# A nanobody against the acidic face of a copper chaperone

The starting design was a nanobody that lay across a helix, the following loop and a strand of a copper chaperone from Agromyces atrinae. Every structure and outcome described here was computed, and none was measured.

Target sequence: MTERPTLPMASGGGCACCATDSASTPATTTDAAVATTVGVTGMTCENCVKHVTEELEGIAGVEGVDIELVVGGTSTVTIASADVISEGDIAAAIAEAGYEVAPV

Starting nanobody: QVQLVESGGGLVQAGGSLRLSCAASGSISDILRMGWYRQAPGKQRELVATINSRGAIYYADSVKGRFTISRDNAKNTVYLQMNSLKPEDTAVYYCRHRAWDGYRAVDYWGQGTQVTVSS

Predicted complex (target, then binder):
Amino acid sequence: MTERPTLPMASGGGCACCATDSASTPATTTDAAVATTVGVTGMTCENCVKHVTEELEGIAGVEGVDIELVVGGTSTVTIASADVISEGDIAAAIAEAGYEVAPV
Amino acid sequence: QVQLVESGGGLVQAGGSLRLSCAASGSISDILRMGWYRQAPGKQRELVATINSRGAIYYADSVKGRFTISRDNAKNTVYLQMNSLKPEDTAVYYCRHRAWDGYRAVDYWGQGTQVTVSS
């Protein structure tokens, strides 16, 4: 596979020590029954990402959360779960972390 | 580097019980969740049970009331007590730990342990 991560910006994996570029593979459980993608604005560093991840992972039925941080823009959050997660629960978790949901 | 080691699988008659354990070979900080998945021949891997760092537990409908997930906080060890086993529970069972590693959540997976339930 010719996998330059130019197109799939949400691609996972990458250099674990680098911080930000996930390779194109998801870091969450592959083939979860539901995958939900939301945008989040206001995140600037790894502690922001960790806080949002912790809040979303606390929702029942979530199997994993992967965040592609975009400082100064809209970061992409992918939520893998066993069942559909309410948009309200997602928004509440992001608001508890101190950030805002945005269109992706 | 963390490695996960599963134990407790084997062959059991229907209606029997097994207890799986999964221990991490090193220290893991910032654990987000631990859990068990299984994969039967010719099928996709499916979630069995998870327990997160806040103690919230999730079970797949197919195992509710029969399986119990638990953890030993001191050793980052997760257990799966499987009671009232059925032939359809036959699968390779995989342990998963999900932990924060600087900038993102990452998964650690075990090699899997075979559980076979005979009728």
């Amino acid at each position: 596979m010719t996998e330059r991560p130019t197109l799939p910006m949400a691609s996972g994996g990458g250099c674990a020590c680098c911080a930000t570029d996930s390779a194109s593979t998801p870091a969450t459980t592959t083939d979860a029954a539901v995958a939900t993608t939301v945008g989040v604005t206001g995140m600037t560093c790894e502690n922001c990402v960790k806080h949002v991840t912790e809040e979303l992972e606390g929702i029942a039925g979530v199997e994993g959360v992967d965040i592609e941080l975009v400082v100064g823009g809209t970061s992409t959050v992918t939520i893998a779960s066993a069942d559909v997660i309410s948009e309200g629960d997602i928004a509440a978790a992001i608001a508890e972390a101190g950030y805002e949901v945005a269109p992706v | 580097q963390v490695q996960l080691v599963e134990s407790g699988g084997g062959l059991v008659q229907a209606g029997g019980s097994l207890r799986l354990s999964c221990a991490a070979s090193g220290s893991i900080s910032d654990i987000l969740r631990m859990g068990w998945y299984r994969q039967a021949p010719g099928k996709q891997r499916e979630l069995v049970a998870t327990i997160n760092s806040r103690g919230a537990i999730y079970y797949a409908d197919s195992v509710k009331g029969r399986f119990t997930i638990s953890r030993d906080n001191a050793k980052n060890t997760v257990y799966l007590q499987m009671n009232s086993l059925k032939p359809e529970d036959t699968a390779v069972y995989y342990c998963r730990h999900r932990a924060w590693d600087g900038y993102r959540a990452v998964d650690y997976w075990g090699q899997g342990t075979q559980v076979t339930v005979s009728s």

Residues are numbered sequentially along each chain, not by an antibody scheme. Binder Arg33 and Arg98 converged on target Glu57, while binder Trp100 and Tyr103 rested further along the same helix. The nanobody's framework met the strand at target Glu63. Each round altered the working design, meaning the best one so far.

## Charged contacts in the CDRs

Round 1 combined p.Asp30Tyr, p.Asp101Ser and p.Arg104Lys. Asp30 in CDR1 had formed a salt bridge with target Lys50, whereas the two CDR3 residues had no lasting partner. With these changes in place, the binder was predicted to hold the target more loosely, and they were dropped. No reliable pose emerged, so the lost bridge was only a possible cause.

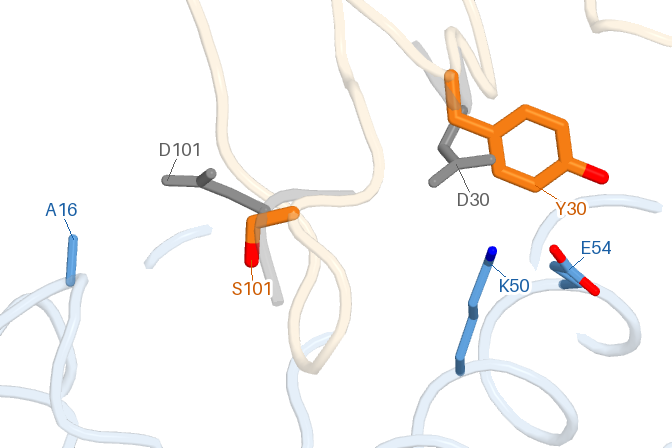
The p.Asp30Tyr and p.Asp101Ser changes overlaid on the earlier pose near target Lys50 and Glu54, with old side chains gray, new ones orange and target residues blue. Only one of the repeated predictions is pictured each time, with dashes for its possible hydrogen bonds; the text follows the consensus of the predictions, so the two can differ.

Round 2 paired p.Arg33Asn with p.Arg54Val. Arg33 in CDR1 had bridged to target Glu57 and hydrogen-bonded to the backbone there and at Val62; Arg54 in CDR2 had bridged to target Glu55. Modelled recognition was poorer, and the pair was discarded. The variant could not be placed confidently, perhaps because it offered this acidic surface two fewer positive charges.

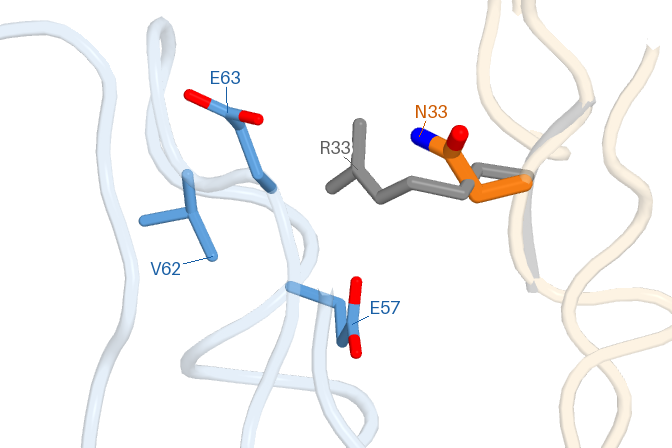
The p.Arg33Asn change on the earlier pose, with target Glu57, Val62 and Glu63.

Round 3 tested p.Asp107His alone, at a CDR3 position that had grazed target Ala27, Thr28 and Thr29. When histidine went in, predicted affinity fell, so aspartate stayed. The pose was uncertain, and such faint contacts did not explain the loss.

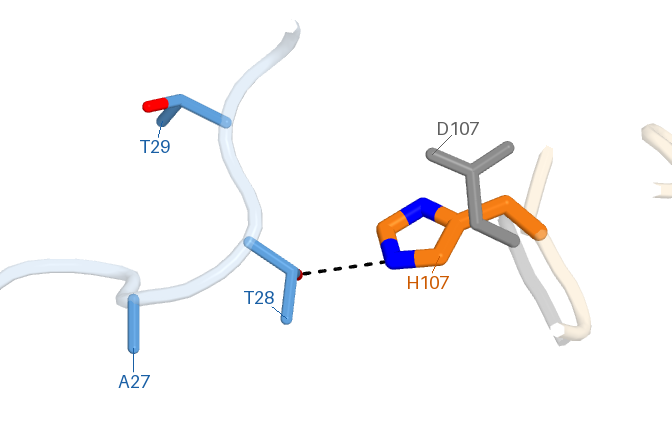
The p.Asp107His change beside target Ala27, Thr28 and Thr29.

Round 4 made p.Arg98Phe and p.Tyr103Phe in CDR3. Arg98 had bridged to target Glu57, bonded to the Val65 backbone and leaned on Thr28 and Gly64; binder Tyr103 had rested against target Glu46. The expected effect was weaker binding, and neither was kept. There was no dependable pose, but phenylalanine cannot reproduce arginine's polar contacts, a plausible cost.

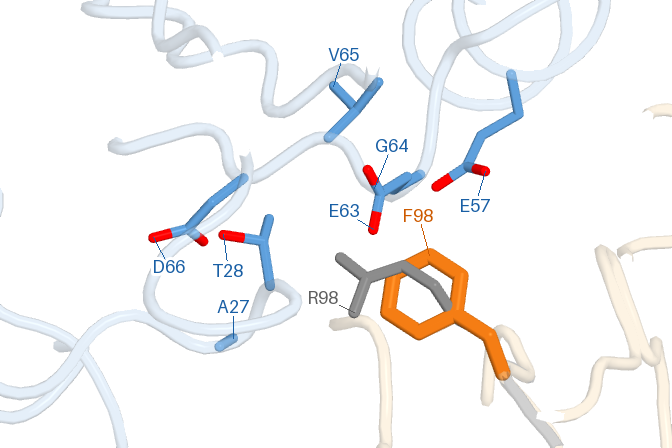
The p.Arg98Phe change on the earlier pose, among target Thr28, Glu57, Gly64 and Val65.

Round 5 brought p.Arg33Asn and p.Arg104Lys together, replacing an arginine that had gripped target Glu57 and Val62 and another with no stable contact. The computed effect on affinity was beneficial, and this became the working design. Asn33 hydrogen-bonded to target Glu57, while Lys104 remained free. Binder Asn52 now packed against target Gly58, and binder Arg54 against target Glu55 and Gly58. The shorter asparagine may have let CDR2 settle closer, although neither change was isolated. In hindsight, p.Arg54Val looked the likelier liability in round 2.

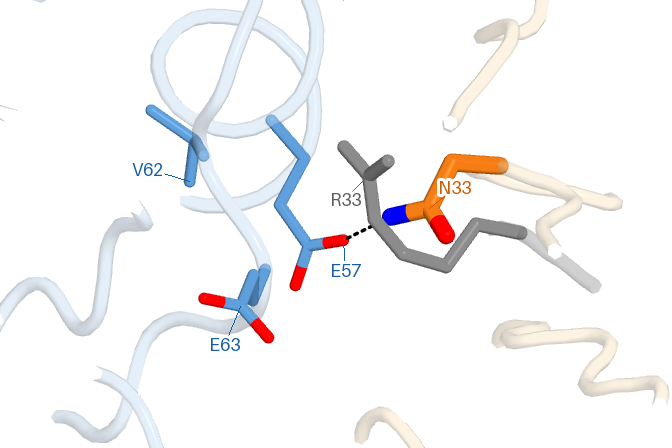
The p.Arg33Asn change facing target Glu57, Val62 and Glu63.

## CDR2 and the end of the helix

Round 6 introduced p.Asn33Gln, p.Ala56His and p.Arg96His. The old residues had respectively bonded to target Glu57, touched Ala60 and bonded to the Glu63 backbone. So altered, the binder was predicted to bind more loosely, and the working design stood. Gln33 and His56 found the target backbone at Val62 and Gly58, but His96 only brushed target Glu63. Binder Tyr58 gained contact with target Ala60, while binder Asn52 lost its backbone bond to target Gly58 and binder Arg54 lost its packing. The new contacts apparently did not repay those given up.

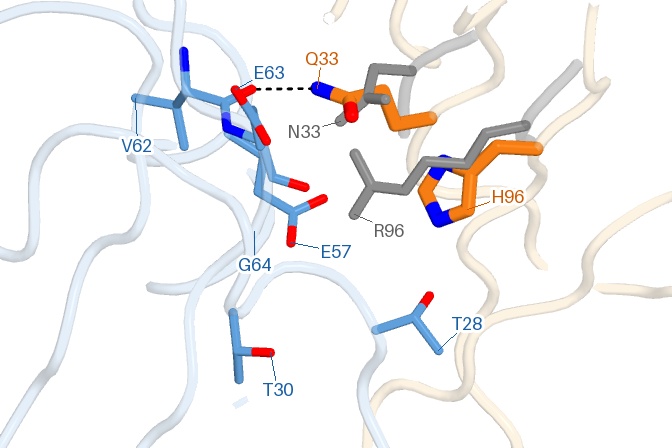
The p.Asn33Gln and p.Arg96His changes near target Glu57, Val62 and Glu63.

Round 7 tried p.Asp30Arg and p.Arg54Lys, at the partners of target Lys50 and Glu55 respectively. Predicted recognition was far poorer, and both were rejected. No trustworthy pose was found. Arg30 might have repelled the target lysine, and Lys54, though still positive, lacked arginine's broad, flat hydrogen-bonding group.

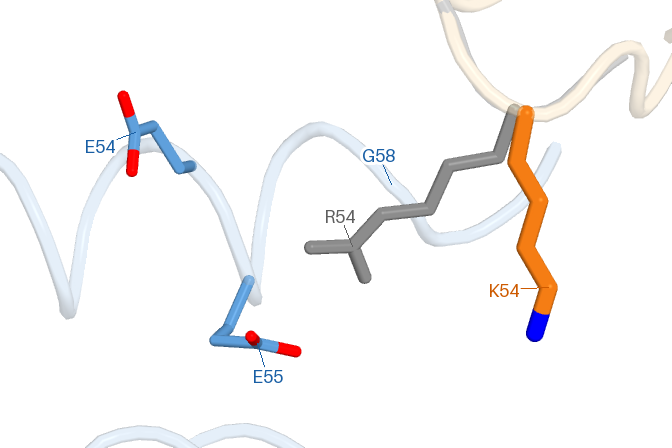
The p.Arg54Lys change on the earlier pose, with target Glu54, Glu55 and Gly58.

Round 8 combined p.Thr50Ile and p.Ser53Lys in CDR2 with p.Asp107His. Thr50 had skimmed target Gly61, Ser53 had no steady partner, and Asp107 had grazed target Thr28 and Thr29. When these went in, predicted affinity rose, and all three were carried forward. Ile50 packed against target Glu63, Lys53 formed a salt bridge with target Glu54, and His107 made only glancing contacts. Binder Trp100 gained packing and a hydrogen bond at target Glu54 but left Val49, and binder Asp30 lost its bridge. Since p.Asp107His alone had done worse earlier, the added packing and complementary charge in CDR2 were the likelier contributors.

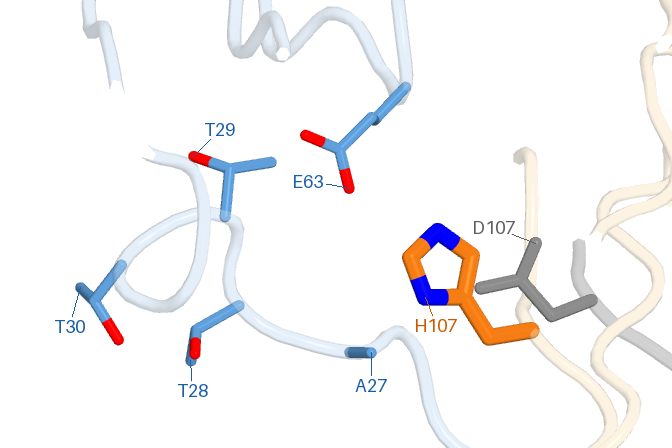
The p.Asp107His change near target Thr28, Thr29 and Glu63.

Round 9 made only p.Lys53Tyr, replacing the new partner of target Glu54. Binding was expected to become much weaker, so lysine remained. The variant had no convincing pose, suggesting that this acidic spot suited a flexible cation better than a bulky neutral ring.

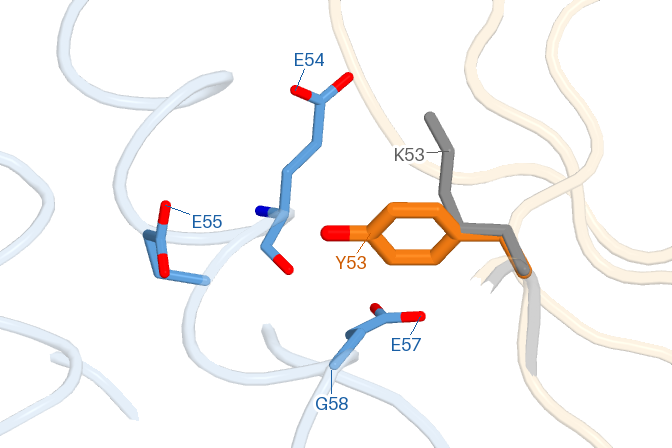
The p.Lys53Tyr change on the earlier pose, with target Glu54, Glu55 and Glu57.

## Packing along the helix

Round 10 comprised p.Leu32Tyr, p.Trp100Leu and p.His107Tyr. Leu32 in CDR1 had lain against target Glu54 and Glu57, and Trp100 had covered target Lys50, Thr53 and Glu54; His107 had scarcely reached the target. The modelled effect on affinity was severely detrimental, and the set was dropped. No clear pose resulted. Losing tryptophan's broad ring and hydrogen bond could have mattered, as could crowding at binder position 32.

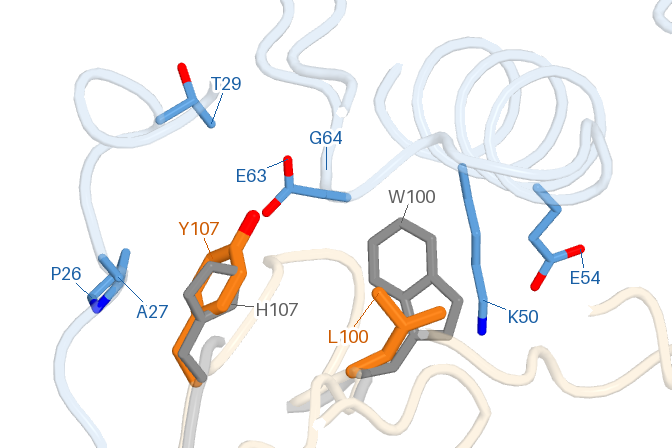
The p.His107Tyr and p.Trp100Leu changes on the earlier pose, with target Lys50, Glu54 and Glu63.

Round 11 made p.Leu32Phe, p.Arg54Trp and p.Gly102Ala. Besides the helix-facing leucine, this replaced the partner of target Glu55 and a CDR3 glycine just touching target Lys50. With these installed, the binder was predicted to bind far more loosely, and none survived. The pose was unresolved, but the loss of binder Arg54 had again accompanied a setback.

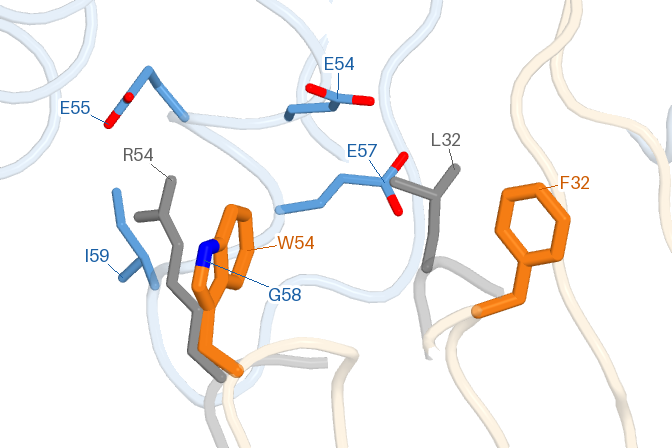
The p.Arg54Trp and p.Leu32Phe changes on the earlier pose, with target Glu54, Glu55 and Glu57.

Round 12 tested p.Leu32His, p.Asn52Ser and p.Val106Thr. Leu32 had touched the same glutamates, Asn52 had bonded to the target backbone at Glu57 and Gly58, and Val106 had no regular contact. Computed recognition was much poorer, leaving the working design unchanged. No pose was secure. Serine may have been too short to reach the backbone, or a ring may have fitted badly in leucine's place.

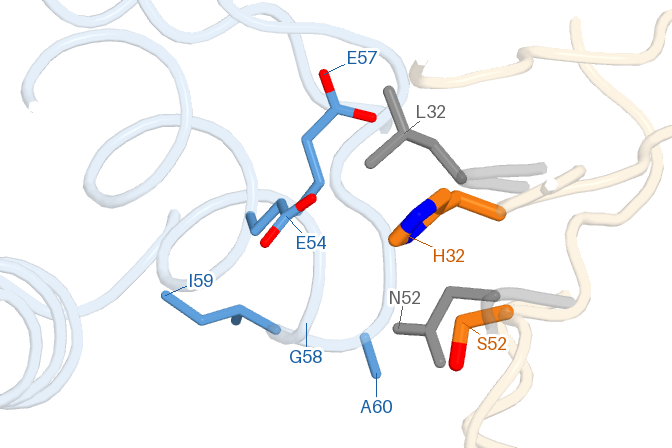
The p.Asn52Ser and p.Leu32His changes on the earlier pose, with target Glu54, Glu57 and Gly58.

## The target's loops and strand

Round 13 joined p.Ala56Ser, p.Tyr58Arg and p.Arg98His. In CDR2, Ala56 had touched target Ala60, and Tyr58 had spanned target Gly61, Ala82 and Asp83; Arg98 had linked target Glu57 and Val65. When these were put in, predicted affinity fell steeply, and they were set aside. The binder could not be positioned reliably. Histidine, shorter and mostly neutral, probably could not tie helix to strand as arginine had.

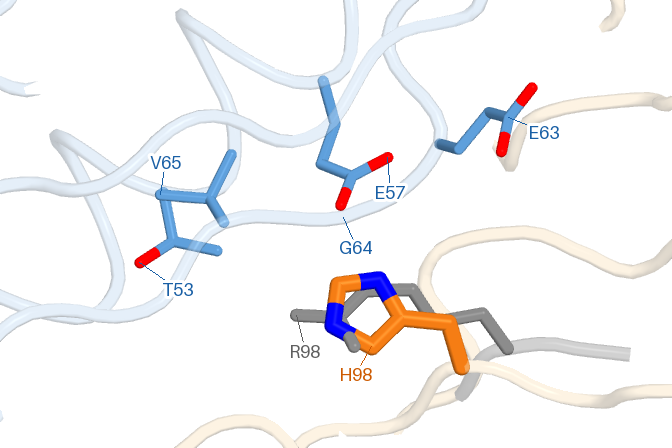
The p.Arg98His change near target Glu57, Gly64 and Val65.

Round 14 paired p.Leu32Phe, against the target helix, with p.Tyr58Phe, against the target loops. The expected result was much weaker binding, and neither was retained. Without a credible pose, extra bulk at binder position 32 could not be separated from the missing hydroxyl, though every variant with a ring at 32 had fared badly.

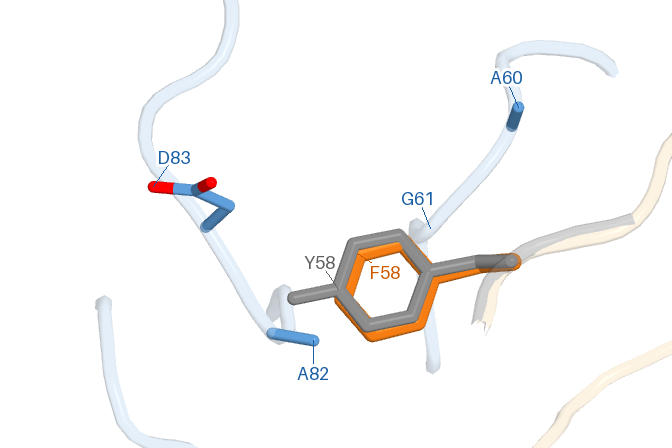
The p.Tyr58Phe change on the earlier pose, with target Gly61, Ala82 and Asp83.

## The CDR3 rim

Round 15 made p.Tyr103Asn and p.Tyr108Lys. Tyr103 had rested on target Glu46 and Asn47, hydrogen-bonding to the latter, while Tyr108 had no persistent contact. The predicted effect on affinity was strongly detrimental, and both tyrosines stayed. The pose was doubtful; lost helix packing or a disturbed CDR3 shape could have been responsible.

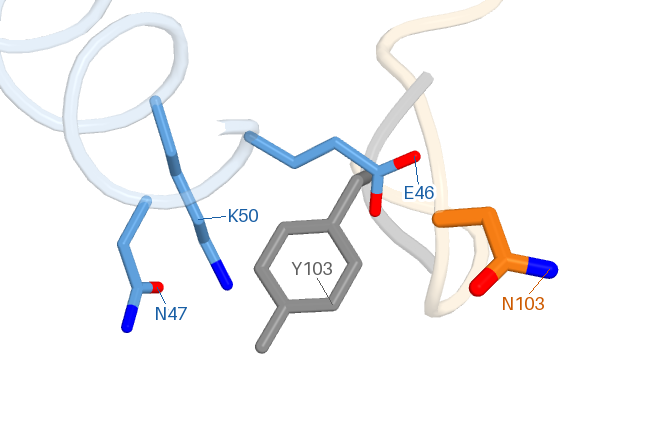
The p.Tyr103Asn change on the earlier pose, with target Glu46, Asn47 and Lys50.

Round 16 tested p.Ala105Pro, where alanine had made no lasting contact. Once proline was in place, the binder was predicted to bind more tightly, and the change was kept. Pro105 merely brushed target Val65, but framework Arg45 gained a salt bridge to target Asp31. Proline restricts the backbone, so it may have steadied CDR3 in a suitable shape.

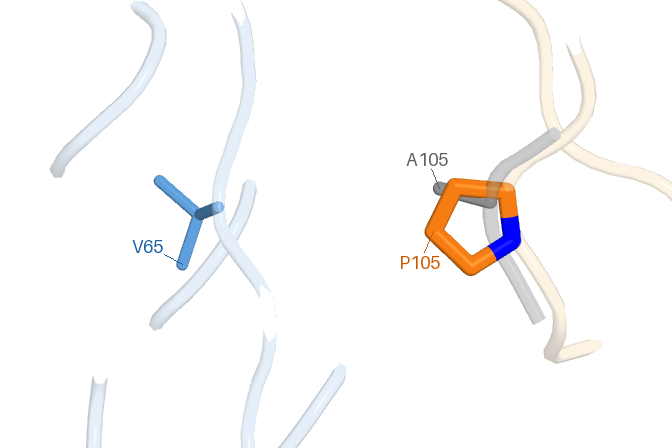
The p.Ala105Pro change beside target Val65.

## The whole interface

The best design carried p.Arg33Asn, p.Thr50Ile, p.Ser53Lys, p.Arg104Lys, p.Ala105Pro and p.Asp107His. It was predicted to be far better than the start, with moderate confidence in its modelled interface.

Final nanobody: QVQLVESGGGLVQAGGSLRLSCAASGSISDILNMGWYRQAPGKQRELVAIINKRGAIYYADSVKGRFTISRDNAKNTVYLQMNSLKPEDTAVYYCRHRAWDGYKPVHYWGQGTQVTVSS

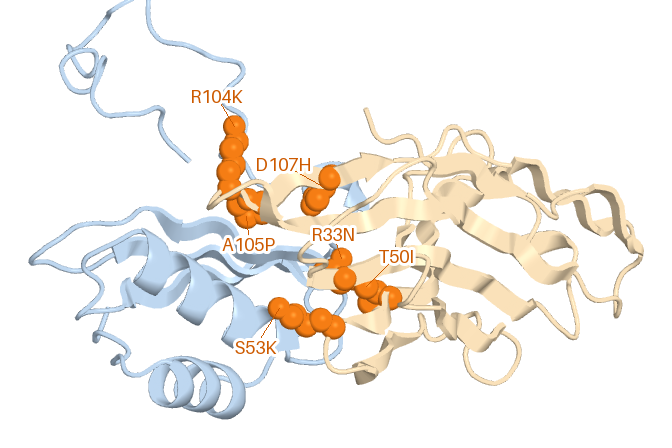
The final complex, with the target pale blue, the binder pale orange and side chains that differ from the start as orange spheres.

The predictions favored a binder that met the target's acids with well-placed positive charges: binder Lys53 at target Glu54, Arg54 at Glu55, Arg98 at Glu57 and Arg45 at Asp31. Charge was not needed everywhere, since a small hydrogen-bonding asparagine served at binder position 33. Binder Asn52 and Arg96 held the target backbone, and binder Tyr37, Leu47 and Ile50 surrounded target Glu63. The favored binder also kept broad aromatic rings at 58, 100 and 103, with proline at 105.

The predictions disfavored rings at binder position 32, tyrosine at 53, replacement of Arg54 or Arg98, and smaller side chains at 100 or 103. Of these warnings, only the one at position 53 rested on an isolated change; the others were inferred from combinations.